Side-chain changes in a nanobody against bacterial acyl carrier protein

The target, a bacterial acyl carrier protein: MQTIKQFFINIDRADIDENSKNLLSDDIIDSIDIMALVSEIEKYYKKPLDAKYIIAENFESFENIKKMIEQAMQ

The starting binder, a nanobody (VHH): QGQLVESGGGLVQPGGSLRLSCADAGSGSRALAMGWYRQAPGKERELVARISRRGGIRYADFVKGRFTISRDNAKSTLYLQMNSLKPEDTAMYYCAKVVQDEGGQLGMYWGQGTRVTVSA

Numbering runs sequentially along each chain and follows no antibody scheme. The site centred on a helical stretch of the target bearing Ser31 and the hydrophobic Ile32, Ile34 and Met35. The acidic target residues Asp27, Asp30 and Asp33 faced the binder's CDR2 loop, while CDR3 reached target Ala51 and Ile54. All structures were computed, and every verdict on binding came from a predicted score rather than a measurement. Each trial was compared with its parent, the best design so far.

Trial 1 made Arg54→Ser/Leu106→Trp, and computed binding went down sharply. In the parent, Arg54 of CDR2 formed a salt bridge with target Asp27, while Leu106 of CDR3 lay against target Ile34 and shared a backbone hydrogen bond with target Ile54. The variant could not be placed reliably. The lost charge, the bulky indole or both may have been responsible.

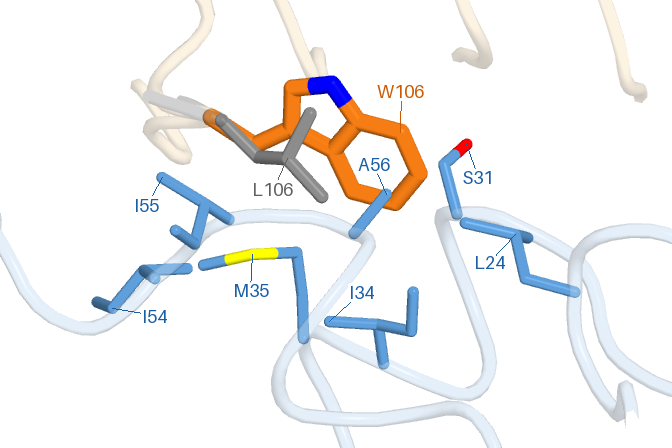
Leu106→Trp is shown near target Leu24, Ile34 and Ile54, with the old side chain gray, the new one orange and target residues blue. These views use one predicted model apiece and draw its polar contacts as dashes; a bond that most other predictions lack is treated as absent in the text.

Trial 2, Val98→Phe, was far inferior by the score. This CDR3 valine had nestled against target Ser31, Ile32 and Met35. No trustworthy complex emerged with phenylalanine, perhaps because the ring needed more room than the helix allowed.

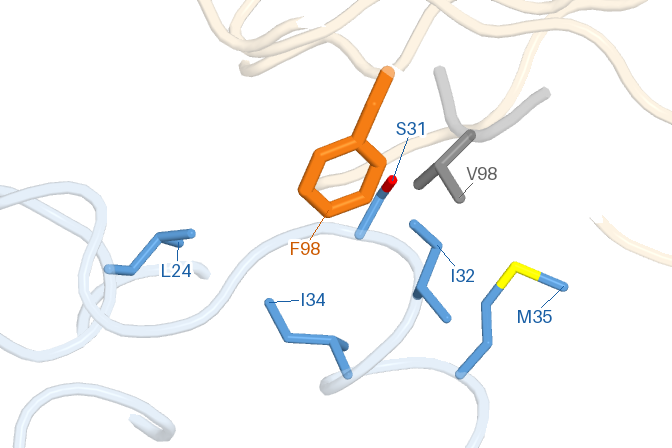
Val98→Phe is shown with target Ser31, Ile32 and Met35.

Trial 3 combined Arg50→Ser/Gly104→Pro and left computed binding about level. Arg50 in CDR2 had formed salt bridges with target Asp30 and Asp33 and leaned on Ile32; serine only grazed target Ile32 and Met35. The CDR3 proline, like the glycine before it, hardly met the target. The binder shifted, losing its Arg54 salt bridge, while its framework Tyr37 gained packing and a hydrogen bond to the backbone of target Met35. These gains may have offset the losses. The parent was retained.

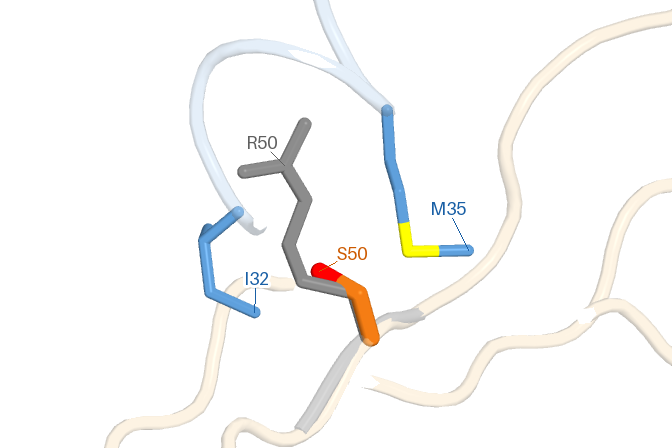
Arg50→Ser is shown with target Ile32 and Met35, the old binder laid onto the new pose.

With Arg58→Asn/Gln105→Asn, trial 4 sent computed binding far down. Arg58 in CDR2 had paired with target Asp33, despite lying against the like-charged target Arg13, and Gln105 in CDR3 had rested on target Ala51. The shorter, neutral asparagines might have reached neither partner, though no dependable pose was available to show it.

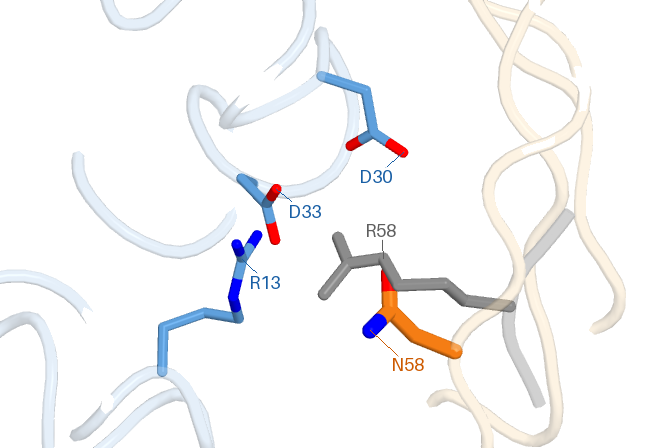
Arg58→Asn is shown with target Arg13, Asp30 and Asp33.

Trial 5 introduced Met34→Leu/Met108→Phe, a pair much inferior by the score. Met34 in CDR1 had only brushed target Ile32, whereas Met108 in CDR3 sat against target Met35. The variant's placement was uncertain. Both mutations preserved hydrophobicity, so methionine's shape or flexibility may have mattered at one or both positions.

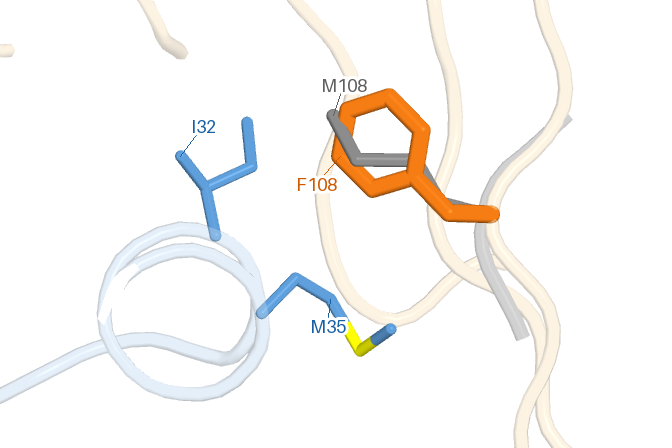
Met108→Phe is shown on the parent's pose with target Ile32 and Met35.

In trial 6, Gly104→Thr, computed binding went down steeply. The CDR3 glycine had skimmed target Ile54, Ile55 and Ala56, and the variant had no convincing pose. A branched side chain may have crowded this approach or strained the loop. Proline had been tolerated here, but only alongside another mutation and in a shifted pose.

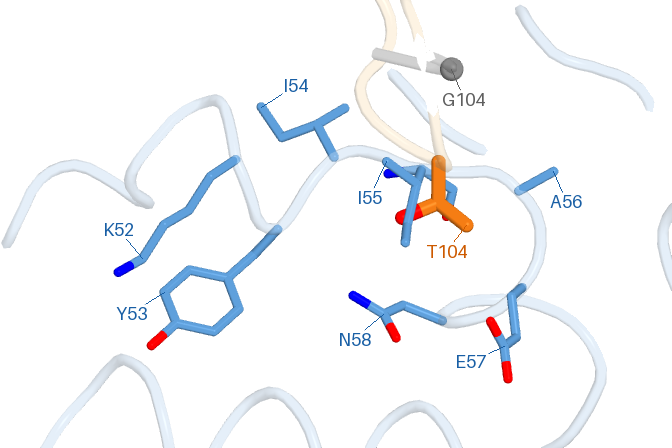
Gly104→Thr is shown on the parent's pose with target Ile54, Ile55 and Ala56.

Trial 7, Gln105→Leu/Met108→Leu, proved far inferior by the score. These CDR3 residues had contacted target Ala51 and Met35, respectively, and the variant docked unreliably. Leucine removed a polar amide at one position and a flexible, unbranched chain at the other, and either loss could have been costly.

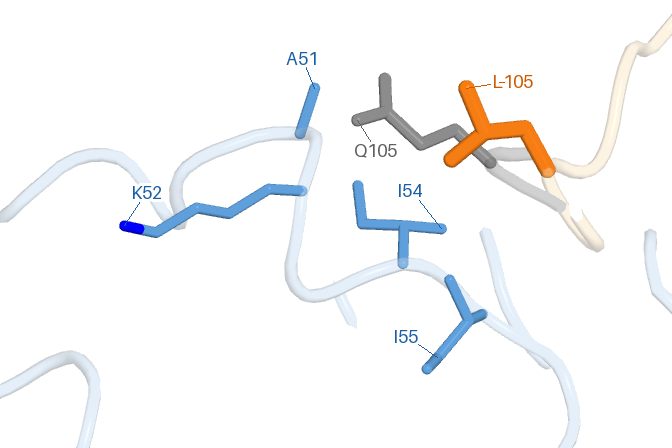
Gln105→Leu is shown with target Ala51, Lys52 and Ile54.

Trial 8 tested Val98→Arg, and computed binding went a long way down. No credible arrangement replaced the valine's contacts with target Ser31, Ile32 and Met35. Burying a charge among hydrophobic groups is expensive, but since phenylalanine also fared poorly, size was the simpler shared explanation.

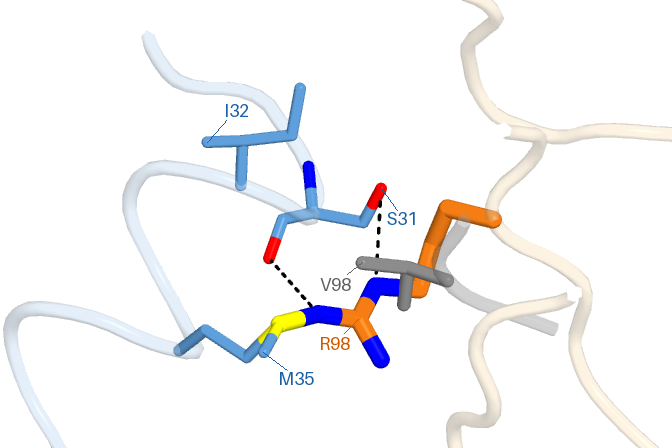
Val98→Arg is shown with target Ser31, Ile32 and Met35.

Trial 9, Gly107→Lys, was superior by the score and became the parent. Neither residue at this CDR3 position touched the target consistently, so the contacts did not explain the gain. Lysine might have restrained the loop or complemented the site's acidic character from a distance.

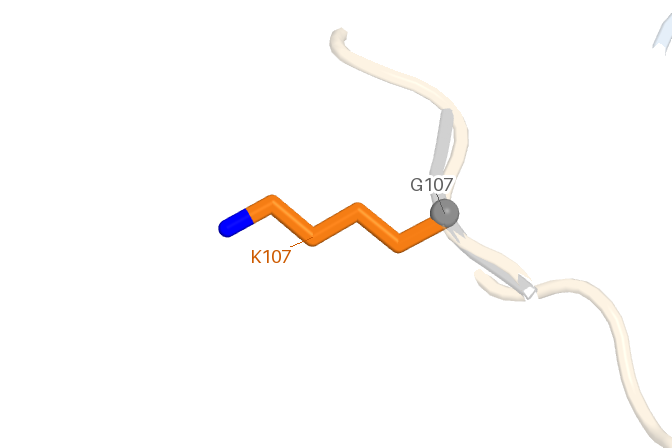
Gly107→Lys is shown with no target residue near enough to draw.

Trial 10 added Gln105→Ala/Met108→Leu, and computed binding went down heavily. In the parent, Gln105 lay against target Ala51 and Lys52, and Met108 against target Met35; the variant's position was unresolved. Every replacement of binder Met108 had accompanied a large drop, but always beside a second mutation, so its own share remained unknown.

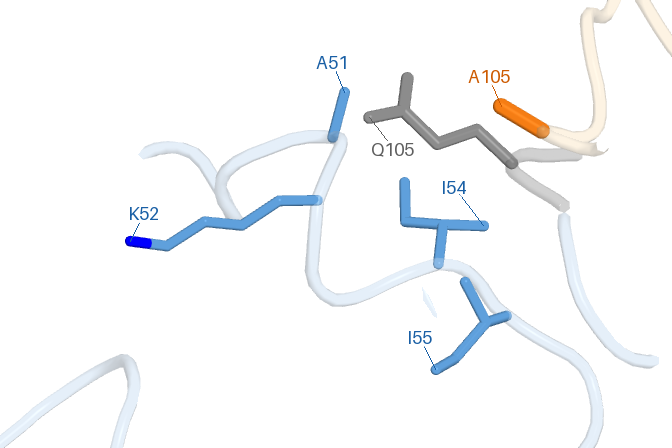
Gln105→Ala is shown with target Ala51 and Lys52.

In trial 11, Arg50→Gln/Ser52→His was greatly inferior by the score. Neutral glutamine could not reproduce the arginine's salt bridges to target Asp30 and Asp33, and histidine added bulk where the CDR2 serine had just reached Asp30. With no reliable pose, both remained plausible causes.

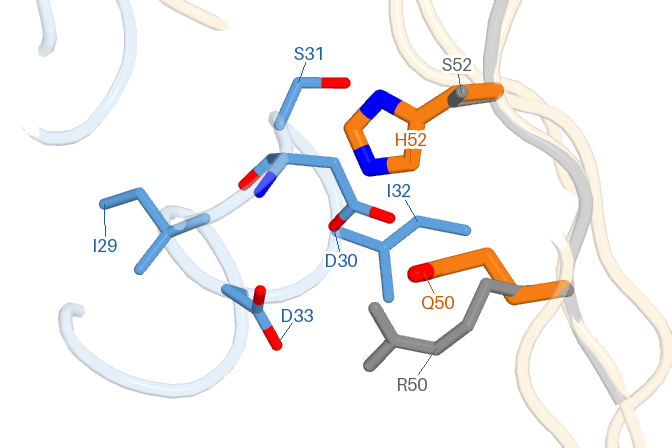
Arg50→Gln/Ser52→His is shown on the parent's pose with target Asp30, Ile32 and Asp33.

Trial 12 made Gly56→Ile/Gly103→Tyr, and computed binding went up. Neither glycine had held a lasting contact. The isoleucine in CDR2 now lay against target Asp27, while the tyrosine in CDR3 found no steady partner. Binder Leu106 also gained packing against target Ile54. The added contact surface may have helped, though neither mutation was tested alone. Both were carried forward.

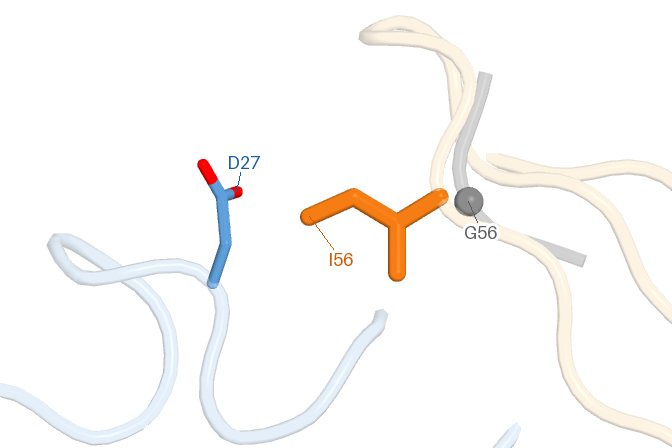
Gly56→Ile is shown with target Asp27.

Trial 13, Ala33→Tyr/Arg50→Asn, came out far inferior by the score. Both the CDR1 alanine and the CDR2 arginine had pressed against target Ile32, with the arginine also bridging to target Asp30 and Asp33. The variant gave no well-defined complex. Tyrosine may have overfilled a tight space, while asparagine lacked arginine's reach and charge.

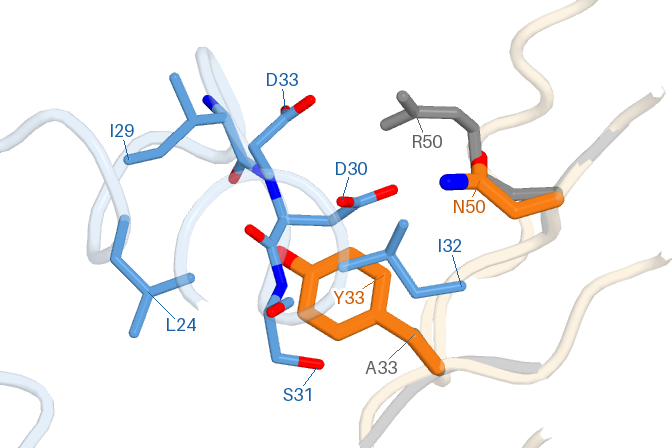
Ala33→Tyr/Arg50→Asn is shown on the parent's pose with target Asp30, Ile32 and Asp33.

Trial 14 brought Ala31→Thr/Leu106→Phe, which was superior by the score. Binder position 31 in CDR1 made no stable contact before or after. Where leucine had met target Ile34 and Ile54, phenylalanine spread across target Leu24, Ser31, Ile34 and Ala56, keeping the backbone hydrogen bond to Ile54. The flat ring plausibly covered this largely hydrophobic patch better, although threonine could have contributed indirectly. The tryptophan of trial 1 may have been too large, or undermined by its companion mutation. Both new residues joined the parent.

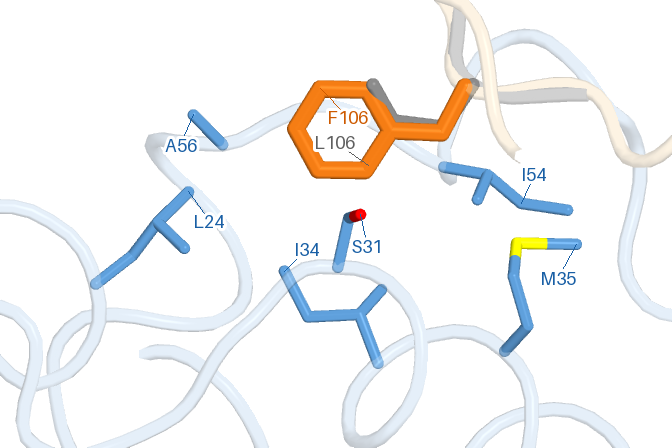
Leu106→Phe is shown with target Leu24, Ser31, Ile34 and Ala56.

With Arg50→Met/Arg54→Glu in trial 15, computed binding went down sharply. Methionine touched target Ile32 and Met35 but could form no salt bridges, and glutamate lost contact with target Asp27, as expected of like charges. The binder shifted: its Tyr37 engaged target Met35 and its Arg45 paired with target Glu42, while its Ala33 and Val98 left target Ile32. Here the new contacts apparently could not make up the losses.

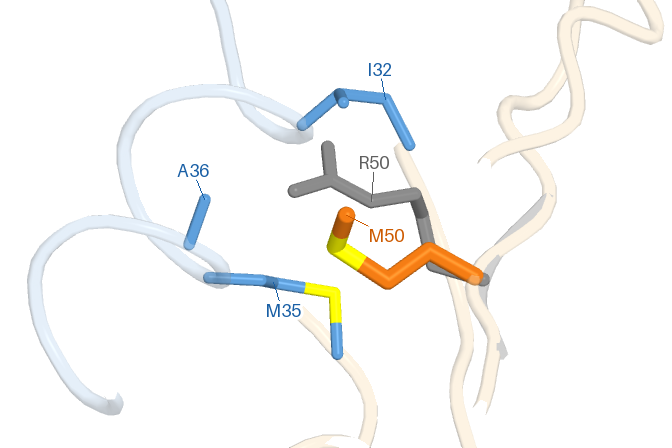
Arg50→Met is shown with target Ile32, Met35 and Ala36, the old binder laid onto the new pose.

Trial 16, Arg50→Phe, was much inferior by the score. The arginine's contacts with target Asp30, Asp33 and Ile32 gave way to an uncertain pose. This single mutation isolated the position and suggested that hydrophobic bulk could not stand in for charge pairing. Only the small serine, paired with Gly104→Pro in a shifted pose, had replaced this arginine without a clear penalty.

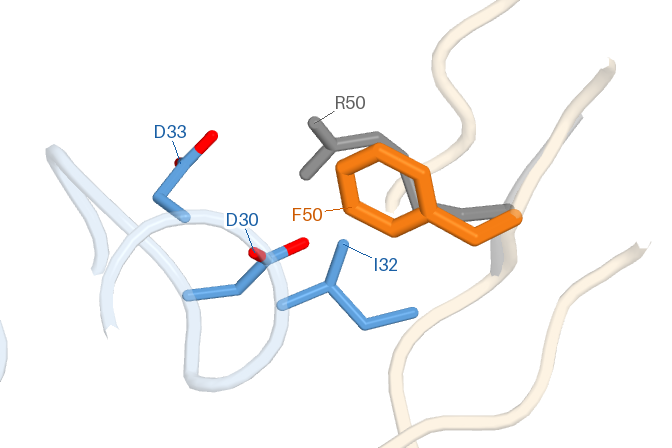
Arg50→Phe is shown on the parent's pose with target Asp30, Ile32 and Asp33.

The best design came from trial 14. It carried Ala31→Thr/Gly56→Ile/Gly103→Tyr/Leu106→Phe/Gly107→Lys, had a confidently predicted interface and was far superior to the start by the score.

Its sequence: QGQLVESGGGLVQPGGSLRLSCADAGSGSRTLAMGWYRQAPGKERELVARISRRGIIRYADFVKGRFTISRDNAKSTLYLQMNSLKPEDTAMYYCAKVVQDEYGQFKMYWGQGTRVTVSA

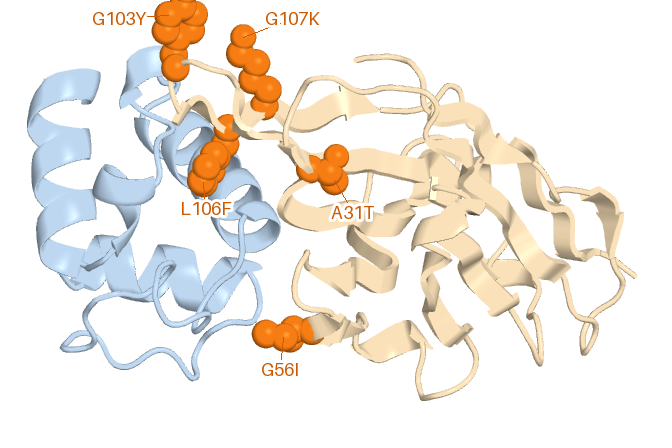
The whole final complex is shown with the target pale blue, the binder pale orange and side chains that differ from the start as orange spheres.

Against this target, the predictions favored positive charge facing the acidic residues and closely fitted hydrophobic groups on the helix. In CDR2, that meant Arg50 for target Asp30 and Asp33, and Arg54 for target Asp27. Binder Arg58 also stayed, although the final model placed it against target Arg13 without its earlier salt bridge. Compact binder Ala33 and Val98 suited target Ile32, with binder Leu32 on target Ser31 and the flexible Met108 on target Met35. Elsewhere in CDR3, the preferred designs kept Gln105 beside target Ala51 and Lys52, and the best set Phe106 on the patch around target Leu24 and Ile34, its backbone bonded to Ile54.

The predictions also favored Lys107 and the Ile56/Tyr103 pair in the binder, though none of these held a clear contact in the final model. They disfavored large side chains at binder position 98, threonine at 104 and most neutral replacements of Arg50. Changes to binder Arg54, Gln105 and Met108 also looked worth avoiding, but that evidence came only from paired mutations.